Side-chain swaps in a minibinder against an anti-sigma factor antagonist

The target was an anti-sigma factor antagonist from Halanaerobiales, or possibly one domain of it.

Target sequence: MINEPLKISLEANKAVIKFEGEVNFENSNQLKEKVKAELITNEEVDVLIIDLAQVSYLDSSGVGLLLSLFKFMQKRDGSLKVVNPNAKLKRVFDVTKMREIIPVFTDLDKALAES

Starting binder sequence: SGSLSDEEKLLEILIKALIVGLENLKELLKDFHDNPKAQEVLKNLIKIEAKLAEKVMSKIYPDKPFDKDKFIKALENGDVDAIDKLLDKIKKYQ

In silico complex, binder last:
Amino acid sequence: MINEPLKISLEANKAVIKFEGEVNFENSNQLKEKVKAELITNEEVDVLIIDLAQVSYLDSSGVGLLLSLFKFMQKRDGSLKVVNPNAKLKRVFDVTKMREIIPVFTDLDKALAES
Amino acid sequence: SGSLSDEEKLLEILIKALIVGLENLKELLKDFHDNPKAQEVLKNLIKIEAKLAEKVMSKIYPDKPFDKDKFIKALENGDVDAIDKLLDKIKKYQ
Repeated sequence: MINEPLKISLEANKAVIKFEGEVNFENSNQLKEKVKAELITNEEVDVLIIDLAQVSYLDSSGVGLLLSLFKFMQKRDGSLKVVNPNAKLKRVFDVTKMREIIPVFTDLDKALAES
Repeated sequence: SGSLSDEEKLLEILIKALIVGLENLKELLKDFHDNPKAQEVLKNLIKIEAKLAEKVMSKIYPDKPFDKDKFIKALENGDVDAIDKLLDKIKKYQ
């Protein structure tokens, strides 16, 4: 939830941040700022991976969050990838066409292997 | 509190969701205005927020019809002032 620290794993130039529960209008701005704060303190990171395996629900506020993080990474010449969405989240990504901008993977190892 | 019905509580949730969504959409429109790959996702986010706006506005201002299609077209043409106008109407209700 909002008051919990982010679950982050760092390796070289890559960061994996695991979201949990729901991503909606109540928490999307705080999640965005928490992720940006981690990236500011970890300047070597140029590949950000958001792991959605434990996310049960995500709406248009969540898509907006992911697009904002994509823009943030683009400004530092980096990239954003998303992994492990459930079927409900995939439908949101399809309806919004988010995948035309942000690559989505079903396998964390594949997301980590590609640069 | 104890005087709010479930319908009033739902409306308050929808108003908050709309305010947050409109503010985020305004920033996304600024950030992605010249990104051709983003135009389809922006159009879809615009439609989602416009549908929510129609629902909210019909409840808070039932005598003033909200023109969803005009709002969508304004935002697709880059008129972000349409967002500020709608936010002002919502904030005046509160």

All structures and binding effects were computed rather than measured, and experiments might show otherwise.

The first mutant, L28N/N35H/N44T, ranked better than the starting binder and became the baseline. In helix 1, N28 kept the leucine's contact with target L67 and added hydrogen bonds to target S68 and the G64 backbone. Loop residue 35, previously without a lasting partner, now lay against target F70. In helix 2, T44 rested on target V95 and T96 instead of hydrogen bonding to their backbone. The binder also gained contacts with target I101 and S60 and lost others with K97.

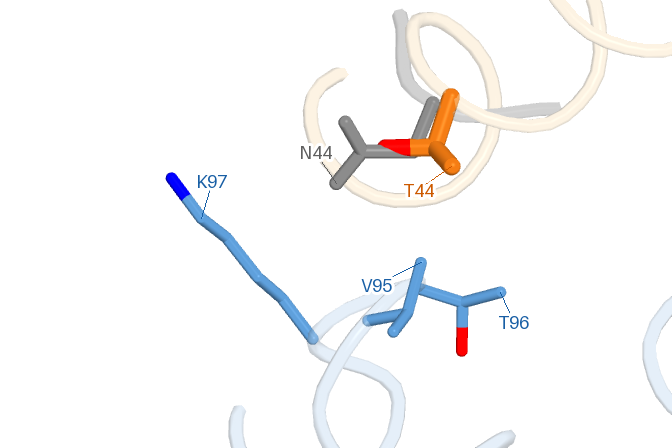
Binder swap N44T beside target V95, T96 and K97, with the old side chain in gray, the new one in orange and target residues in blue. Throughout, dashed lines are the polar contacts of just the one model drawn; some don't hold up in repeat predictions, and the text doesn't count them.

The reversion T44N was predicted to weaken binding greatly. Asparagine recovered its hydrogen bonds to the backbone of target V95 and T96, but binder K37 left target I101, and binder L45 and I48 left target S60. Threonine therefore mattered in this background, perhaps because its compact shape let helix 2 sit closer to the target.

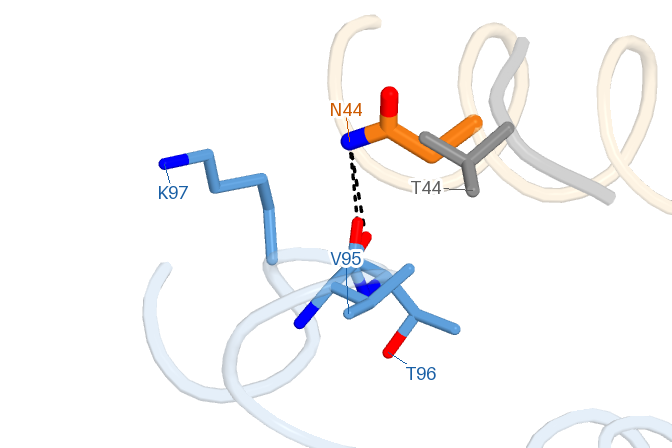
Binder swap T44N beside target V95, T96 and K97.

F32H ranked worse than the baseline. In the binder loop, phenylalanine had lain against target L67, F70 and K71. Histidine kept the latter two contacts but traded packing against L67 for a hydrogen bond to its backbone, suggesting that this largely nonpolar patch preferred a hydrophobic ring.

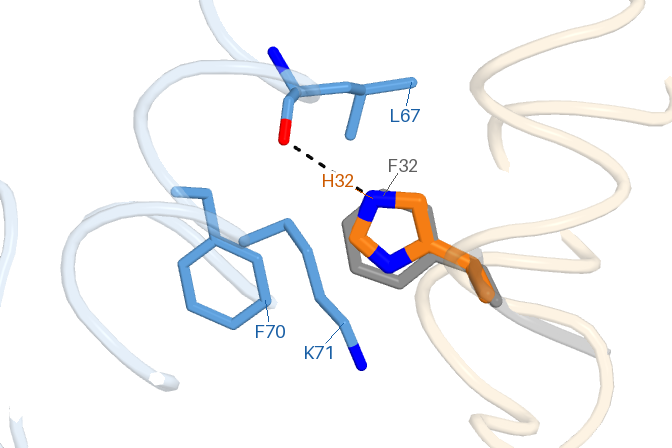
Binder swap F32H with target L67, F70 and K71.

Combining H35M, K37Y and T44L produced a large predicted loss. In the baseline, H35 had touched target F70, K37 target E100 and I101, and T44 target V95 and T96. The mutant could not be placed reliably on the target, so the effects of these more hydrophobic side chains could not be traced individually.

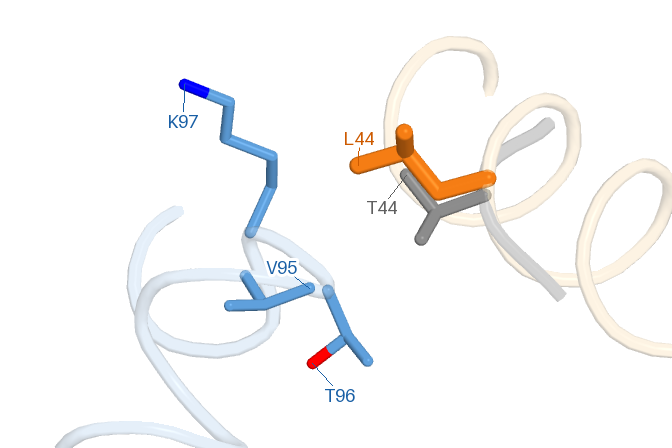
Binder swap T44L near target V95, T96 and K97.

Predicted affinity decreased with K16L/E27P/D31E. Binder L16 still touched target F25, and E31 formed a salt bridge with target K75 while losing the backbone hydrogen bond to K71. P27 gave up the glutamate's salt bridge to target K32, and binder N28 came off target L67. Proline may also have disturbed the end of helix 1, although no swap was isolated.

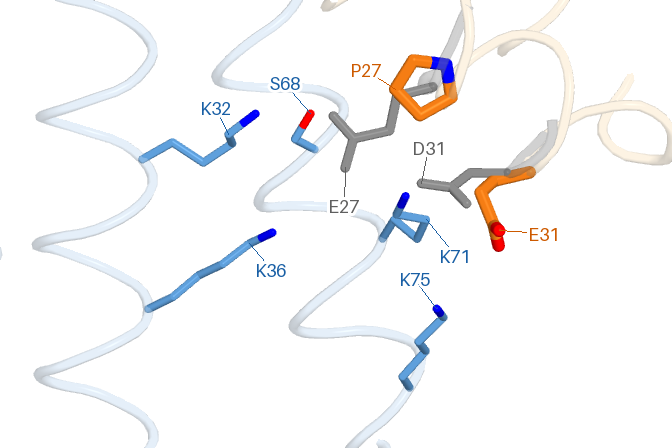
Binder swaps D31E and E27P with target K32, K36, S68, K71 and K75.

L45P was predicted to be strongly deleterious. The leucine had reached from helix 2 to target S60 and V63, and no dependable binding arrangement emerged for the mutant. Proline lacks the backbone amide hydrogen that a helix needs, so it probably distorted the helix as well as removing nonpolar contact.

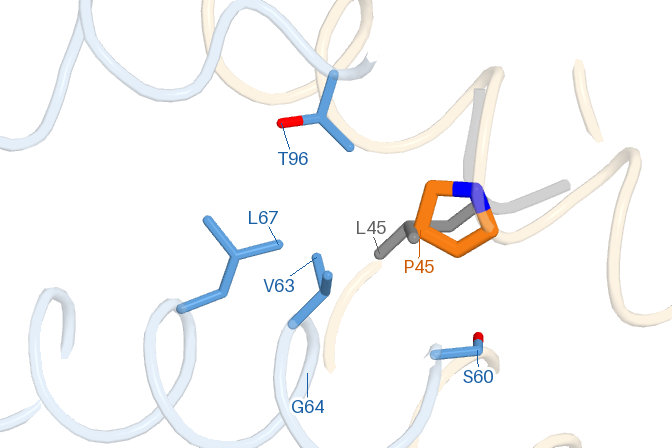
Binder swap L45P facing target S60, V63, G64, L67 and T96.

F32Y was predicted to weaken binding. Tyrosine preserved the loop's ring contacts with target L67, F70 and K71 and added hydrogen bonds to the backbone of L67 and K71. As with histidine, the new bonding may not have repaid the cost of removing a polar group from water.

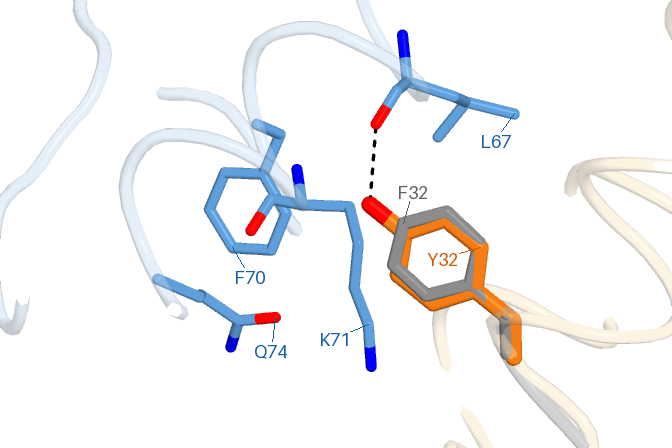
Binder swap F32Y with target L67, F70, K71 and Q74.

The double mutant K16A/F32M ranked far worse than the baseline. Binder K16 had rested on target F25, and F32 on target L67, F70 and K71, but the mutant's position was too uncertain to assign contacts. Losing the long lysine chain, the rigid aromatic ring or both could have been responsible.

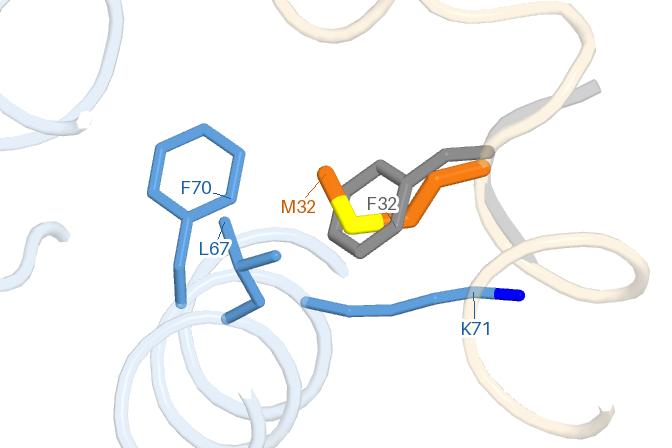
Binder swap F32M near target L67, F70 and K71.

K37Q gave a predicted loss. The lysine in helix 2 had lain along target E100 and I101, whereas glutamine only grazed them, and binder L45 lost its contact with target S60. Lysine plausibly suited this site because its long aliphatic stem could meet the isoleucine while its charge complemented the glutamate.

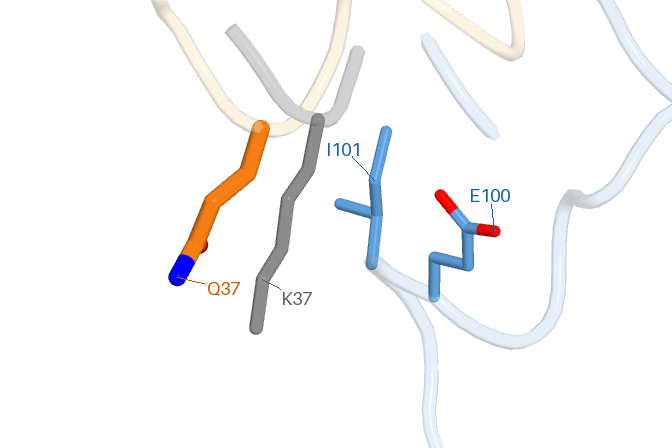
Binder swap K37Q beside target E100 and I101.

With D31N and L42R together, predicted affinity decreased sharply. Binder D31 had met target K71 through packing and a backbone hydrogen bond, and L42 had touched target L67. No trustworthy complex was obtained. A charged arginine beside that target leucine was a plausible cause, but loss of the aspartate's charge could also have contributed.

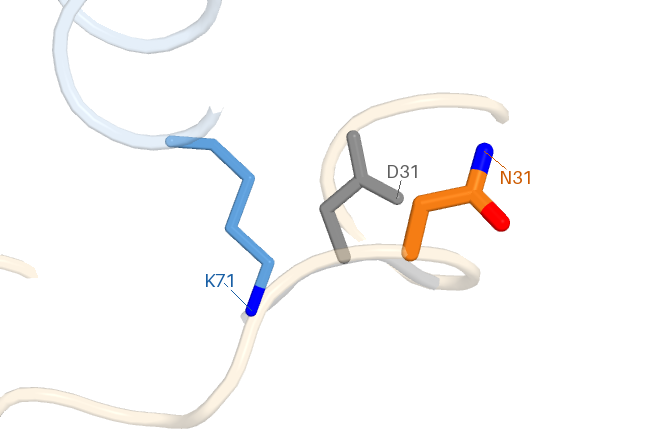
Binder swap D31N near target K71, with the mutant laid onto the earlier design's pose.

N24A/D31E also ranked far worse. Binder N24, in helix 1, had only brushed target S61, while D31 had engaged target K71. The mutant's binding mode was unresolved, and the earlier contacts did not explain so large an effect from such modest swaps.

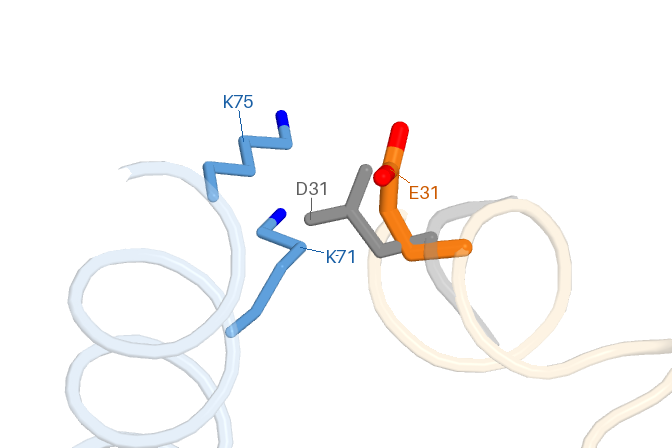
Binder swap D31E with target K71 and K75.

K16S/F32Y/A38G was predicted to weaken binding substantially. Contacts changed little: binder S16 still met target F25, Y32 kept the ring's partners and added a hydrogen bond to the target L67 backbone, and G38, like alanine, skimmed target I101. Tyrosine had been unfavorable alone, and serine and glycine may have added to the cost by destabilizing their helices.

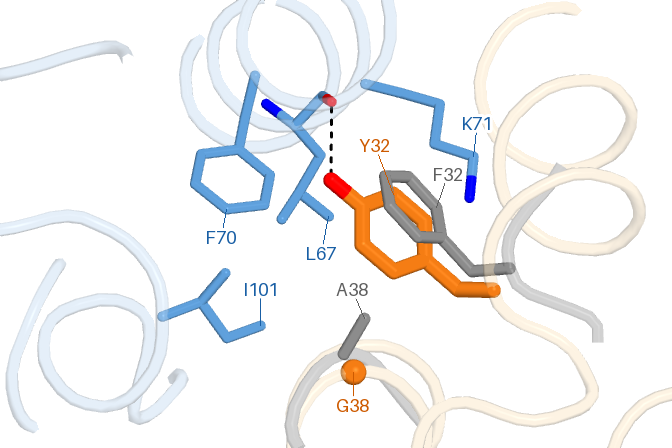
Binder swaps F32Y and A38G with target L67, F70, K71 and I101.

The pair D31L/E49D was predicted to be deleterious. Binder L31 retained both the packing and the backbone hydrogen bond with target K71, and residue 49 remained at the fringe of target S60. The contacts left the result unexplained, although removing a negative charge near a target lysine or placing aspartate in helix 2 might have been costly.

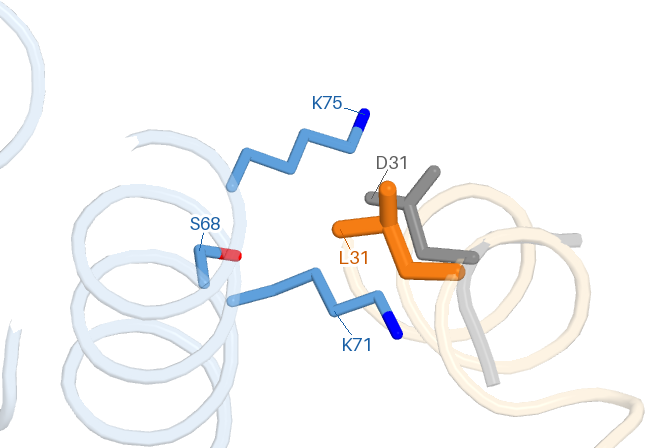
Binder swap D31L near target S68, K71 and K75.

L45K brought a large predicted loss. Leucine had fitted against target S60 and V63, whereas the lysine mutant had no well-defined placement. Because lysine is well tolerated in helices, the result suggested that this site needed a nonpolar side chain and could not easily bury a charge.

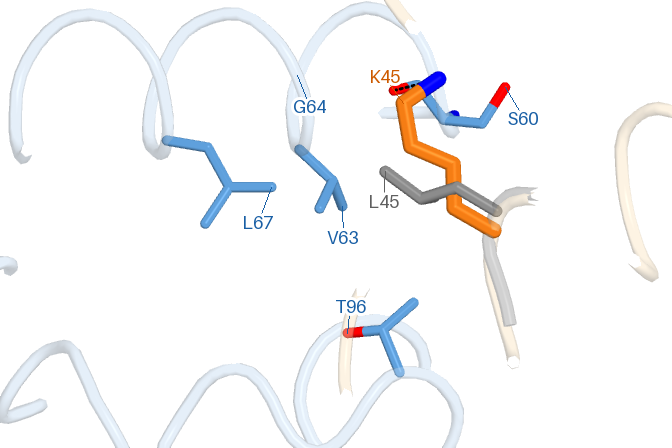
Binder swap L45K facing target S60, V63, G64, L67 and T96.

L14Q was predicted to be beneficial and joined the three earlier swaps in the baseline. Neither leucine nor glutamine at this helix 1 position made a persistent contact with the target. The interface therefore offered no explanation, and any effect was presumably indirect.

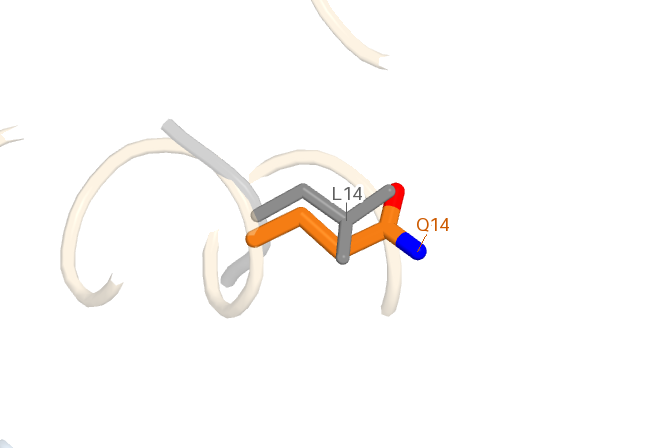
Binder swap L14Q, with no target residue close enough to be drawn.

G2N/H33P gave a large predicted gain, and both swaps were carried into the baseline. Binder residue 2 had no stable target contact before or after, while P33, unlike histidine, leaned on target K71. Binder N24 gained a hydrogen bond to target K32, and E27 gained packing against that lysine and a salt bridge to target K36. Binder D31 released target K71, and N28 lost its hydrogen bond to target S68. Proline may have stiffened the loop in a favorable shape, but neither swap was tested alone.

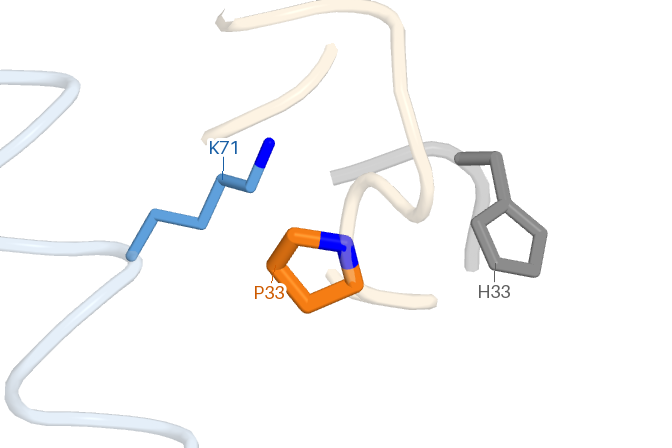
Binder swap H33P beside target K71, with the old binder laid onto the new pose.

N24Y/K30W/L42I ranked far worse than this new baseline. Binder Y24 exchanged the hydrogen bond to target K32 for bonds to target S28 and N29, also spreading over S61, G64 and L65. W30 lost the lysine's backbone hydrogen bond to target K71, while I42 stayed on target L67. Binder N28 left the target G64 backbone and bonded to S68 and K71. The bulky tyrosine may have displaced helix 1, though the other swaps could equally have mattered.

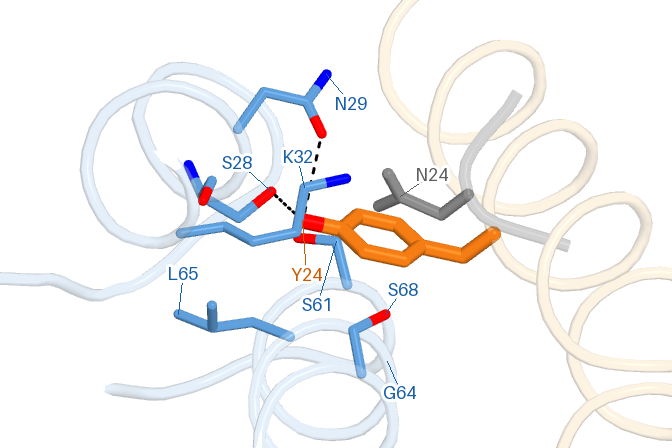
Binder swap N24Y among target S28, N29, K32, S61, G64, L65 and S68.

Predicted affinity decreased with L45T. Threonine touched target L67 instead of S60 and V63, and binder I48 also lost target S60, although P33 gained target Q74. Together with the proline and lysine results, this suggested that leucine's reach, hydrophobicity and helical preference suited the position.

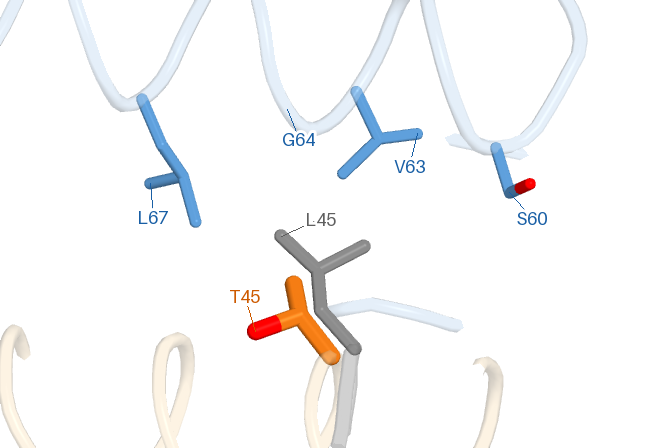
Binder swap L45T with target S60, V63, G64 and L67.

K30W/K37N/L42V was predicted to be strongly deleterious. Binder W30 again lacked the backbone hydrogen bond to target K71, N37 still touched target E100, and the shorter V42 scarcely reached target L67. Binder D31 gained a salt bridge to target K71, but the hydrogen bonds from binder N24 to target K32 and from binder N28 to target G64 disappeared. Both mutants containing K30W lost these bonds, but both also altered L42, leaving the cause open.

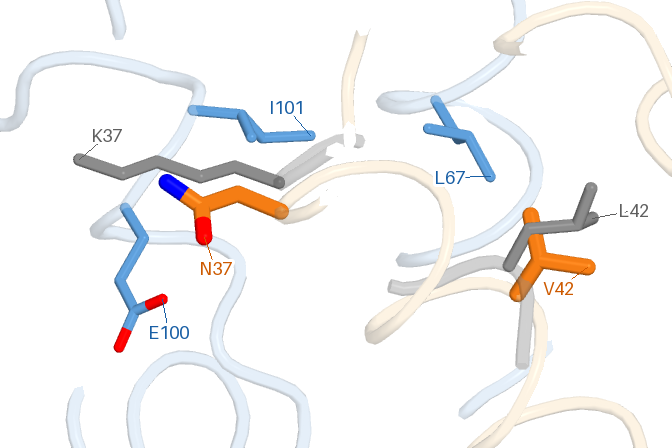
Binder swaps K37N and L42V with target L67, E100 and I101.

The best design overall carried G2N, L14Q, L28N, H33P, N35H and N44T. It ranked far better than the starting binder, and its interface was predicted with confidence.

Final binder sequence: SNSLSDEEKLLEIQIKALIVGLENLKENLKDFPDHPKAQEVLKTLIKIEAKLAEKVMSKIYPDKPFDKDKFIKALENGDVDAIDKLLDKIKKYQ

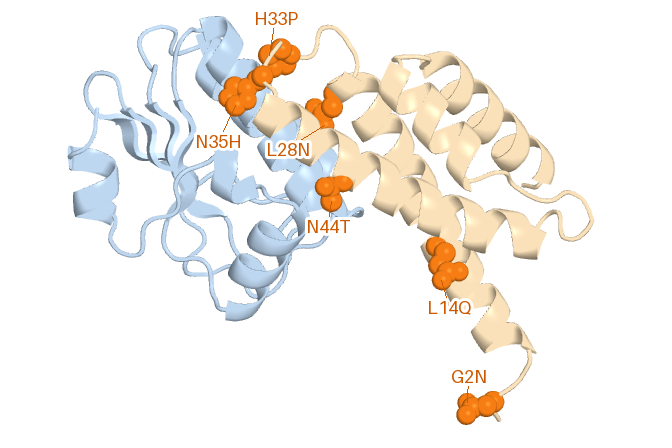
The final complex, with the target in pale blue, the binder in pale orange and side chains that differ from the start as orange spheres.

The predictions favored a binder that covered the target's nonpolar surface around V63, L67, F70 and I101, using F32 and H35 from the loop and A38, V41, L42 and L45 from helix 2. Single swaps supported phenylalanine over more polar rings at binder position 32, leucine at 45, threonine over asparagine at 44 beside target T96, and lysine over glutamine at 37 beside target E100. In helix 1, I13, K16, A17 and V20 supplied aliphatic contacts to target F25, while polar N24, acidic E27 and polar N28 engaged target K32, K36 and the G64 backbone. Binder Q14 was favored without a steady target contact, whereas N2, N28, P33 and H35 were supported only in combination.

The predictions disfavored proline, lysine or threonine at binder position 45. Every mutant that altered binder K16, N24, K30, D31 or L42 also ranked worse, although none of those swaps was isolated. Extra hydrogen bonds to the target backbone from positions 32 and 44 accompanied predicted losses, so the modelled preference at those sites was for close nonpolar packing over added polar groups.